# Side-chain swaps in a minibinder against a bacterial Rieske protein

The surface this minibinder covers is a patch of strands and adjoining loops, where exposed hydrophobic side chains lie among acidic groups and accessible backbone. It belongs to a bacterial Rieske (2Fe-2S) protein.

Target sequence: MVSKGVDLGAVEAFADGAVQRVEAGGRGLVVVRHGDVFYVLRDICPHQGARLSDGQVTGQVAECGLGGEAVLERDGEILVCPWHGWQFDLCTGRSLVDGEKNRVRSYPVRIAAGRVLLELD

Starting binder, 90 residues: QHYLLKINLGGKTSFNKEEREELKKLIRAFLKEEEGLEGVPDEILDKMVNFIESAQKVLKKKGYPPINFRSQSIIPVLQELAGAYRDYIN

In silico complex, binder last:
């Protein structure tokens, strides 16, 4: 018997680096896999309603000082909206710009018996 | 938003003289309006544009979307530059 939560499928159904839309609990969701970590957000950019599942996972560009070479931080933790390039922290669903006001609902995920289980509140 | 670049630089990793001057205008406007940083020397702005070129190279190497200079997606980059400049003058 499946435990509490919505079963999104087998872990191996999601390739490493996958960005996939699923329908669960009457809502469209984007599932992101980075290594053994899964993130689930509502599949809608708060800016103008783009599907975030059409976007791409990246990192943050950061500087180590003036005149320094750019480095990539948090690679695999940023989801970029395909329309206007809004960037969302996959850990929290918050935009990197004004994240208190611009966020996407994030859902807890757990792995049990090889299944990806979504906790809908 | 008067600090957004009106031209599209695409995924360019190197900017010509005209493009560099447009980027400096964008950076200067952002630093003044959003960060309260005025009078940034031109040579520092050159270093900031060099950083943007470096960022584009990093993104291109990874196959990631380039910086979109005509949207809010440039803002985290500009914030990094402001922080770096504050550290420089302190």
């Amino acid at each position: 018997m499946v435990s509490k939560g919505v079963d999104l499928g087998a872990v191996e159904a999601f390739a490493d680096g996958a960005v996939q839309r699923v329908e669960a609990g009457g809502r469209g969701l984007v599932v992101v896999r980075h290594g053994d970590v899964f993130y689930v957000l509502r599949d809608i950019c708060p800016h103008q309603g783009a599907r975030l599942s059409d976007g791409q996972v990246t990192g943050q560009v950061a500087e180590c000082g003036l005149g320094g070479e750019a480095v990539l931080e948090r690679d695999g933790e940023i989801l970029v909206c395909p329309w206007h390039g809004w960037q969302f922290d996959l850990c929290t669903g918050r935009s990197l710009v004004d994240g208190e006001k611009n966020r996407v609902r994030s859902y807890p995920v757990r792995i049990a018996a090889g299944r990806v289980l979504l906790e809908l509140d | 938003q008067h600090y957004l670049l009106k031209i599209n630089l695409g995924g360019k990793t190197s900017f010509n003289k005209e493009e560099r001057e447009e980027l400096k205008k964008l950076i200067r406007a952002f630093l003044k309006e959003e960060e309260g940083l005025e009078g940034v020397p031109d040579e520092i702005l050159d270093k900031m544009v060099n950083f943007i070129e470096s960022a584009q190279k990093v993104l291109k190497k990874k196959g990631y979307p380039p910086i979109n200079f005509r949207s809010q997606s440039i803002i985290p980059v500009l914030q990094e530059l402001a922080g770096a400049y504050r550290d420089y003058i302190n």

All structures and outcomes here are computed rather than measured, so read every effect on binding as a prediction.

The binder's helix 2 lies across target Val61, Leu66, Ala70 and Leu72. The following loop reaches target Asp75, and helix 3 meets target Glu63, Trp86 and Val97. Below, residues belong to the binder unless marked as the target's. Each variant is built on the best design so far, the incumbent.

## Ile44Thr, Lys47Gln and Gly63Met

On helix 2, Ile44 rests against target Leu66 and Lys47 against target Gly67; loop residue Gly63 has no lasting contact. Given these swaps, the binder is predicted to bind about as before, and the incumbent stays. Thr44 and Gln47 only graze the target, and Met63 finds no partner. Close packing at this edge seems dispensable.

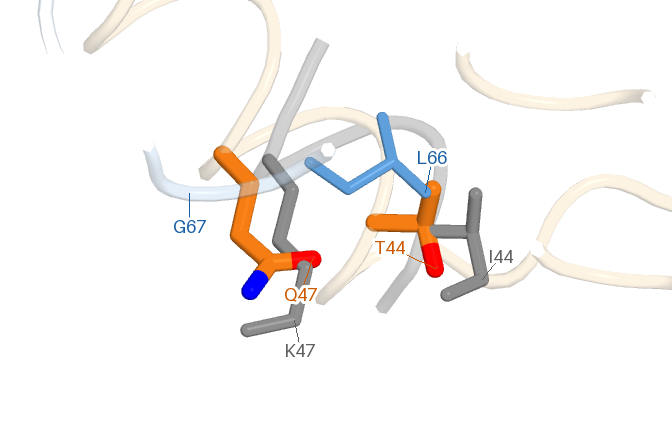
Lys47Gln and Ile44Thr beside target Leu66 and Gly67, with old side chains gray, new ones orange and target residues blue. The close-ups each come from a single predicted structure, whose polar contacts are dashed; the discussion ignores those that don't recur across predictions.

## Glu22Gln and Gln72Asn

Glu22 on helix 1 lies outside the interface, while Gln72 on helix 3 touches target Trp86. With the incumbent as the baseline, predicted affinity stays about level, and neither swap is kept. Asn72 still touches target Trp86 and adds a backbone-to-backbone hydrogen bond with target His84, so an extra bond need not bring a gain.

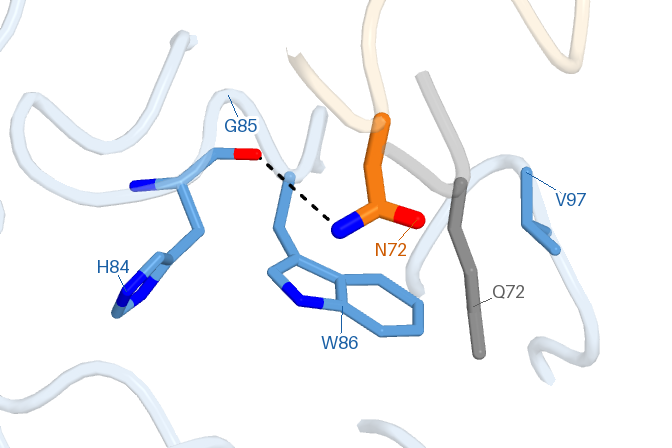
Gln72Asn near target His84, Gly85 and Trp86.

## Leu59Asn and Gly63Ile

Leu59 on helix 2 covers target Val61, and Gly63 has no regular partner. This pair pushes predicted binding downward and is dropped. Asn59 merely brushes target Thr58 and Val61, and Ile63 stays unengaged. Lost hydrophobic cover probably outweighs new hydrogen bonds to target Glu69 and Gln87.

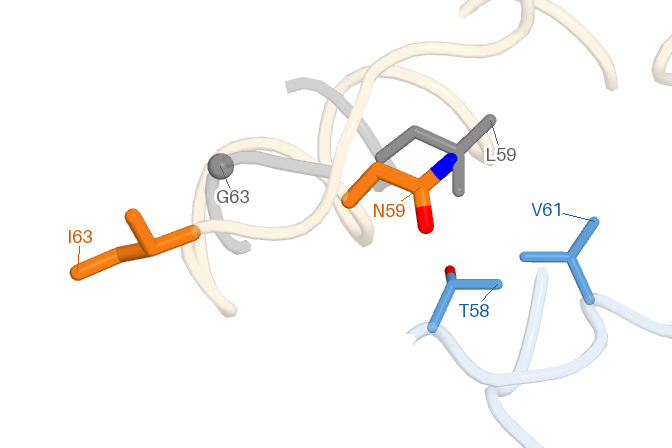
Leu59Asn and Gly63Ile with target Thr58 and Val61.

## Gln72Tyr and Glu80His

On helix 3, Gln72 touches target Trp86, while Glu80 meets target Ala62 and hydrogen-bonds to the backbone of target Glu63. If the binder takes on both swaps, its engagement is expected to improve, making this the incumbent.

Tyr72 lies against target His84 and Trp86, pairing backbones with the former. His80 retains its predecessor's contacts and also presses on target Glu63. The rings plausibly add packing while preserving hydrogen bonding, though neither can be credited alone.

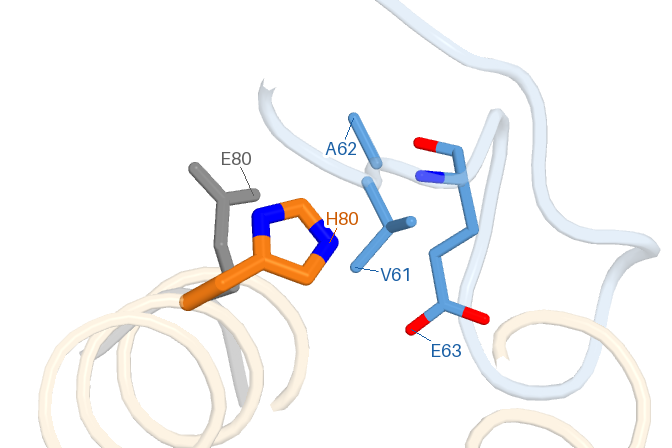
Glu80His beside target Val61, Ala62 and Glu63.

## Lys47Tyr and Ala55Thr

On helix 2, Lys47 touches target Gly67 and Ala55 faces target Val61. As modeled, the swaps appear to impair binding, so the incumbent holds. Tyr47 keeps its contact, but Thr55 only skims the target, Leu59 leaves target Val61, and Phe51 shifts from target Ala62 and Glu63 to target Cys64 and Glu69. Branched threonine may unseat the helix.

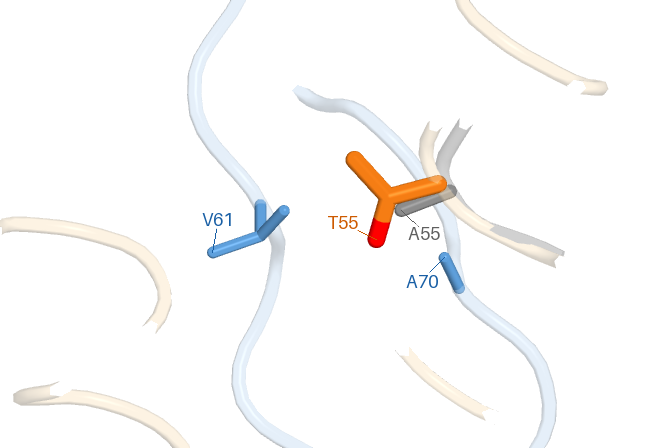
Ala55Thr beside target Val61 and Ala70.

## Ile44Tyr, Val58Pro and Tyr88Leu

Ile44 and helix 3's Tyr88 both contact target Leu66; Val58 on helix 2 meets target Ala70 and Leu72. The predicted result: a regression from the incumbent, which stays. Each new side chain makes only glancing contact, and Ser54 loses its hydrogen bond to the backbone of target Ala70. Proline, lacking a backbone NH, may distort the helix, although looser packing around target Leu66 could contribute.

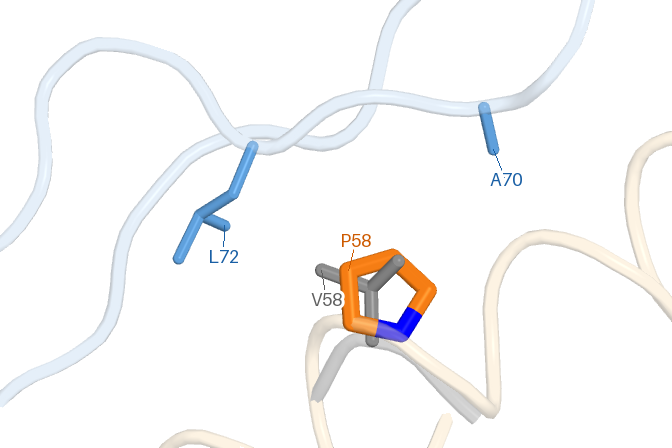
Val58Pro beside target Ala70 and Leu72.

## Ala55Ser and Gln79Arg

Ala55 sits on target Val61, while Gln79 on helix 3 grazes target Leu96 and Val97. Given this pair, the binder is expected to bind much the same, and the incumbent remains. Ser55 preserves the contact, suggesting that a small side chain fits even when polar. Arg79 meets target Val97 and hydrogen-bonds to its backbone, without evident net benefit.

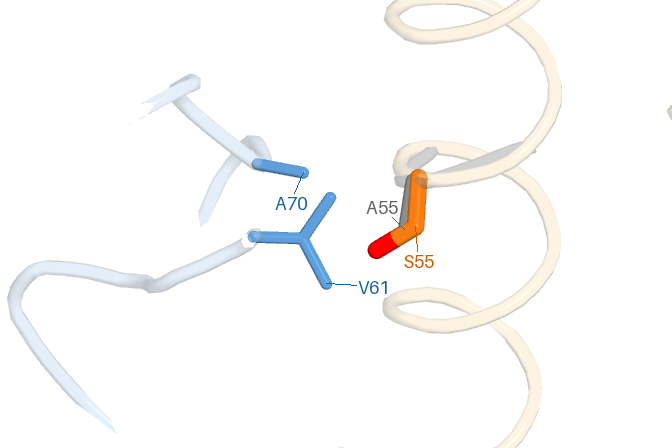
Ala55Ser near target Val61 and Ala70.

## Ala55Gln and Ile75Val

Ala55 contacts target Val61, and Ile75 on helix 3 contacts target Val97. Relative to the incumbent, these swaps lower predicted affinity sharply and are discarded. Both new residues keep those partners, so the contacts do not explain the loss. Glutamine may be too large here, but its effect is not isolated.

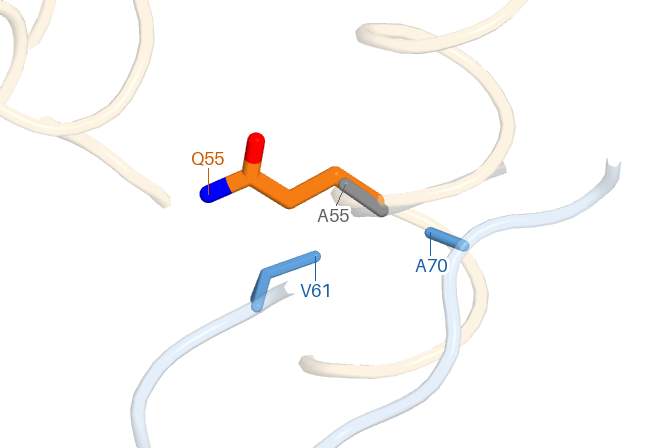
Ala55Gln with target Val61 and Ala70.

## Phe51Trp and Pro76Ile

Phe51 on helix 2 spans target Val61, Ala62, Glu63 and Ala70; Pro76 on helix 3 lies against target Leu96 and Val97. Together the swaps move predicted binding downward, and neither is kept. Those contacts all survive, and Ile76 and Ser73 reach target Gln87. No lost contact accounts for the result; strain from the larger ring or altered helix geometry is possible.

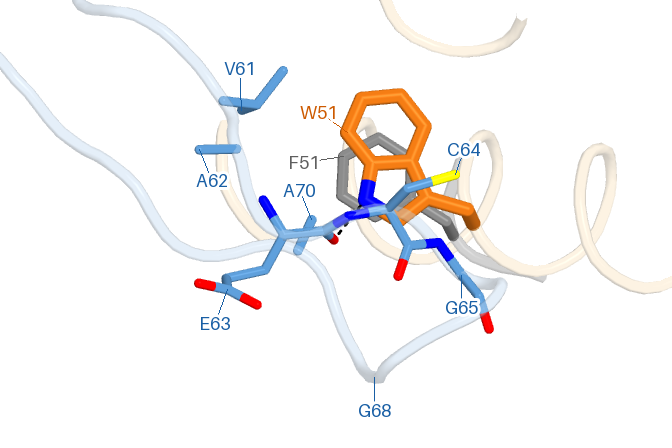
Phe51Trp among target Val61, Ala62, Glu63 and Ala70.

## Phe51Leu and Ser54Arg

Phe51 covers the patch around target Val61, and Ser54, a turn along, hydrogen-bonds to the backbone of target Ala70. If the binder takes on these swaps, its engagement is predicted to suffer, so the incumbent stands. Leu51 loses target Val61 and Ala62, while Arg54 bonds to the backbone of target Gly68 instead. Reduced coverage, the relocated bond or both could be responsible.

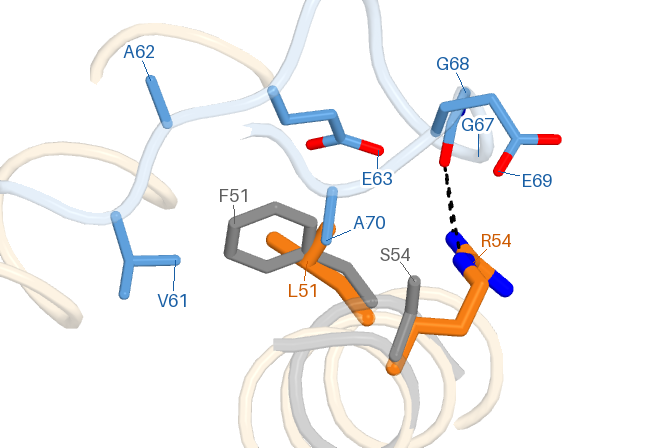
Phe51Leu and Ser54Arg near target Val61, Glu63, Gly68 and Ala70.

## Leu26Met and Ala84Thr

Leu26 on helix 1 is off the interface, and Ala84 on helix 3 scarcely reaches target Glu63 and Leu66. In the model, this pair appears to enhance binding, and both swaps enter the incumbent.

Thr84 lies against target Glu63 and hydrogen-bonds to it, while Tyr64 gains a bond to the backbone of target Gly76. A hydroxyl suits an acidic neighbor, which may explain the gain, though Met26 could act indirectly without touching the target.

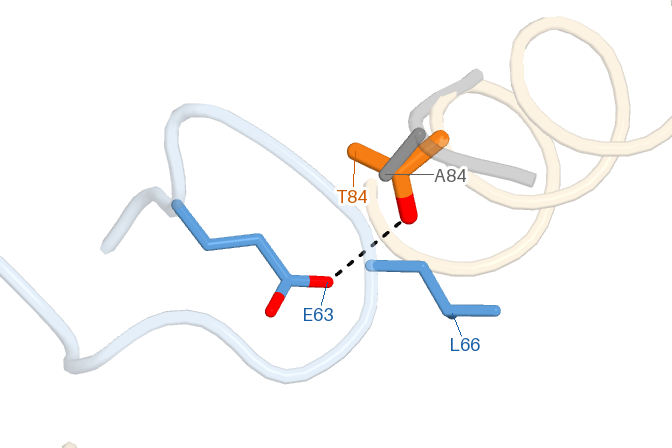
Ala84Thr beside target Glu63 and Leu66.

## Ile44Met, Leu59Tyr and Val77Phe

Ile44 touches target Leu66, and Leu59 covers target Val61, which Val77 on helix 3 only brushes. The computed verdict: a large step back from the incumbent, which is retained. Met44 keeps its partner, and both Tyr59 and Phe77 press on target Val61. Tyr64 shifts toward target Gly59, losing packing against target Val57 and Asp75 and its bond to target Gly76. The added rings may crowd the binder's loop aside.

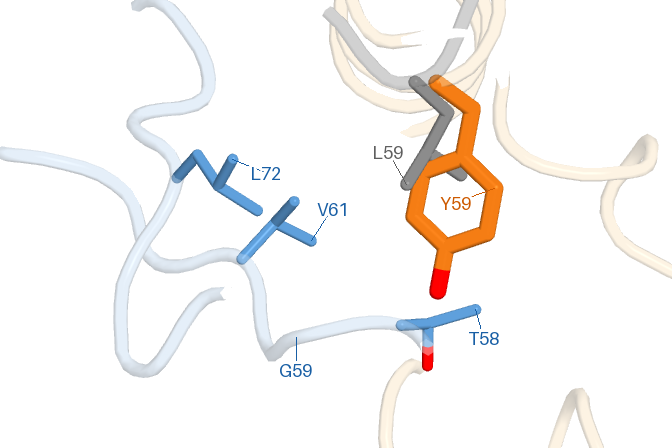
Leu59Tyr among target Thr58, Gly59, Val61 and Leu72.

## Ala55Leu, Ile75Tyr and Gln79Trp

Ala55 faces target Val61, Ile75 meets target Val97, and Gln79 skims target Leu96 and Val97. Given these swaps, the binder is predicted to bind far worse, so none is adopted. Leu55 reaches target Val61, Ala70 and Leu72, but Phe51 and Leu59 slip as they do in the Thr55 variant. Trp79 settles on target Val97 while Tyr75 nearly leaves it. The repeated slippage suggests that bulk at position 55 displaces its neighbors.

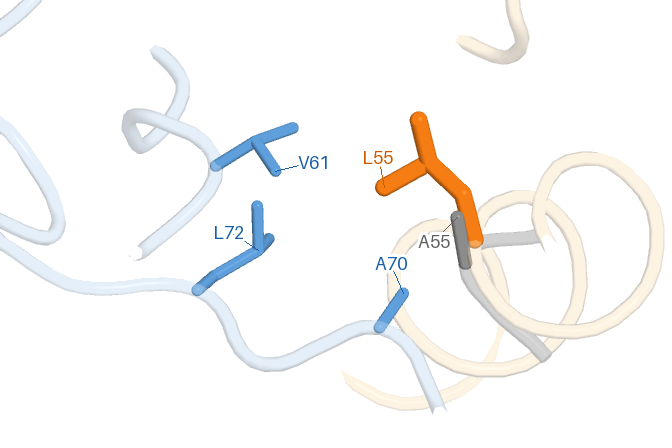
Ala55Leu with target Val61, Ala70 and Leu72.

## Ser73Asn and His80Lys

On helix 3, Ser73 bonds to the backbone of target Gly85 through both its backbone and its hydroxyl. His80 lies on target Ala62 and Glu63, bonding to the latter's backbone. Against the incumbent baseline, the swaps reduce predicted affinity and are set aside.

Asn73 keeps the backbone pairing and gains a backbone bond to target Gln87, but the side-chain bond disappears. Lys80 loses its hydrogen bond and hardly touches the target. Either loss could matter.

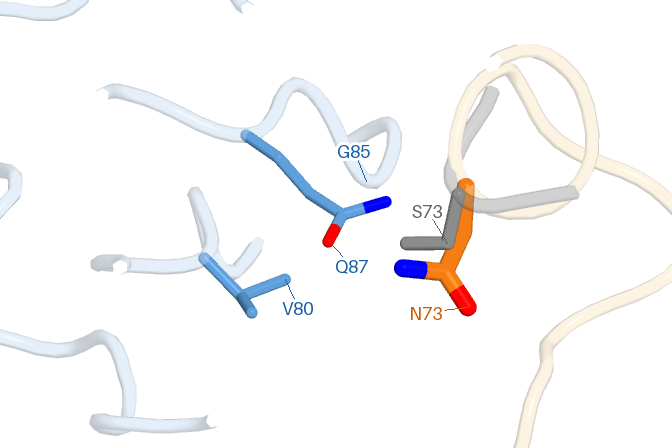
Ser73Asn near target Val80, Gly85 and Gln87.

## Lys32Glu, Tyr64Arg and Ile74Ala

Loop residue Tyr64 contacts target Val57, Thr58, Leu72 and Asp75, hydrogen-bonding to that aspartate and the backbone of target Gly76. Lys32 on helix 1 and Ile74 on helix 3 have no persistent target contact. The swaps push predicted binding upward, and all pass into the incumbent.

Arg64 stays against target Val57 and Thr58 and takes over Lys62's salt bridge with target Asp75. Leu59 gains target Leu72 and Ile67 gains target Val61, while Lys47 and Val58 shed contacts. Charge pairing is a plausible cause, though the accompanying swaps may help indirectly.

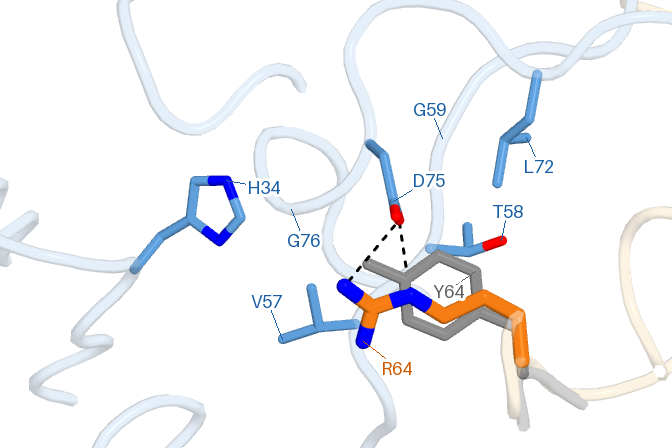
Tyr64Arg among target Val57, Thr58, Leu72 and Asp75.

## Phe51Ile and Arg64Glu

Phe51 spans the patch around target Val61, and Arg64 pairs with target Asp75. If the binder takes on these swaps, its engagement is expected to be severely impaired; the incumbent stays. Ile51 touches target Glu63 and Leu66 but loses target Val61, Ala62 and Ala70. Glu64 hydrogen-bonds to target Thr58 yet brings negative charge near target Asp75. Repulsion and lost packing probably combine, despite the return of Lys62's salt bridge.

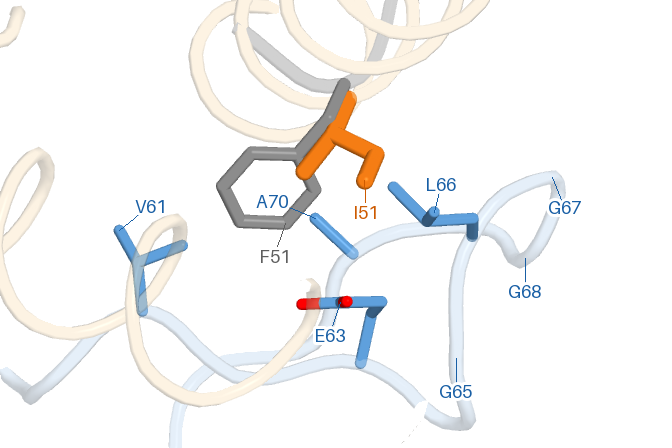
Phe51Ile near target Val61, Glu63, Leu66 and Ala70.

## Ala55Lys and Gln79Ile

Ala55 rests on target Val61, and Gln79 lightly touches target Leu96 and Val97. As modeled, this pair appears to weaken binding greatly and is rejected. The binder cannot be placed reliably, so its new contacts are unknown. A long, charged lysine at an apparently tight hydrophobic site would be consistent with the other results at position 55.

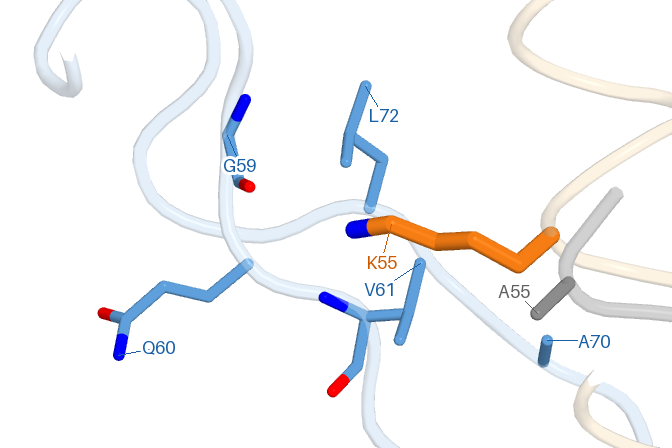
Ala55Lys, overlaid on the incumbent's pose, near target Val61, Ala70 and Leu72.

## The resulting design

The best design carries Leu26Met, Lys32Glu, Tyr64Arg, Gln72Tyr, Ile74Ala, Glu80His and Ala84Thr. It is predicted to bind far better than the starting binder, and its interface is modeled with confidence.

Its sequence: QHYLLKINLGGKTSFNKEEREELKKMIRAFLEEEEGLEGVPDEILDKMVNFIESAQKVLKKKGRPPINFRSYSAIPVLQHLAGTYRDYIN

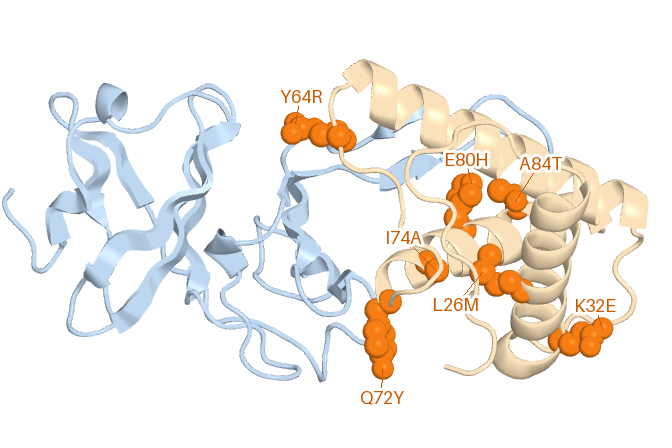
The whole complex, with the target pale blue, the binder pale orange and side chains that differ from the start as orange spheres.

## What this target wants from a binder

Because the swaps come in groups, preferences at single positions are inferences. On helix 2, the predictions favor closely fitted hydrophobic cover for target Val61: phenylalanine at 51, leucine at 59 and a small residue at 55, either alanine or serine. Ser54 bonds to the target's backbone alongside them, while Ile44, Met48 and helix 3's Tyr88 surround target Leu66.

In the loop, they favor arginine at 64, opposite target Asp75. On helix 3, they favor tyrosine at 72 against target His84 and Trp86, serine at 73 bonded to target Gly85, and histidine at 80 and threonine at 84 engaging target Glu63. Ile75 and Pro76 supply nonpolar cover for target Val97.

The predictions argue against anything larger than serine at 55, replacing Phe51, polar or aromatic substitutes for Leu59, proline at 58 within helix 2, and negative charge beside target Asp75. They favor added contacts mainly when the existing packing around target Val61 survives.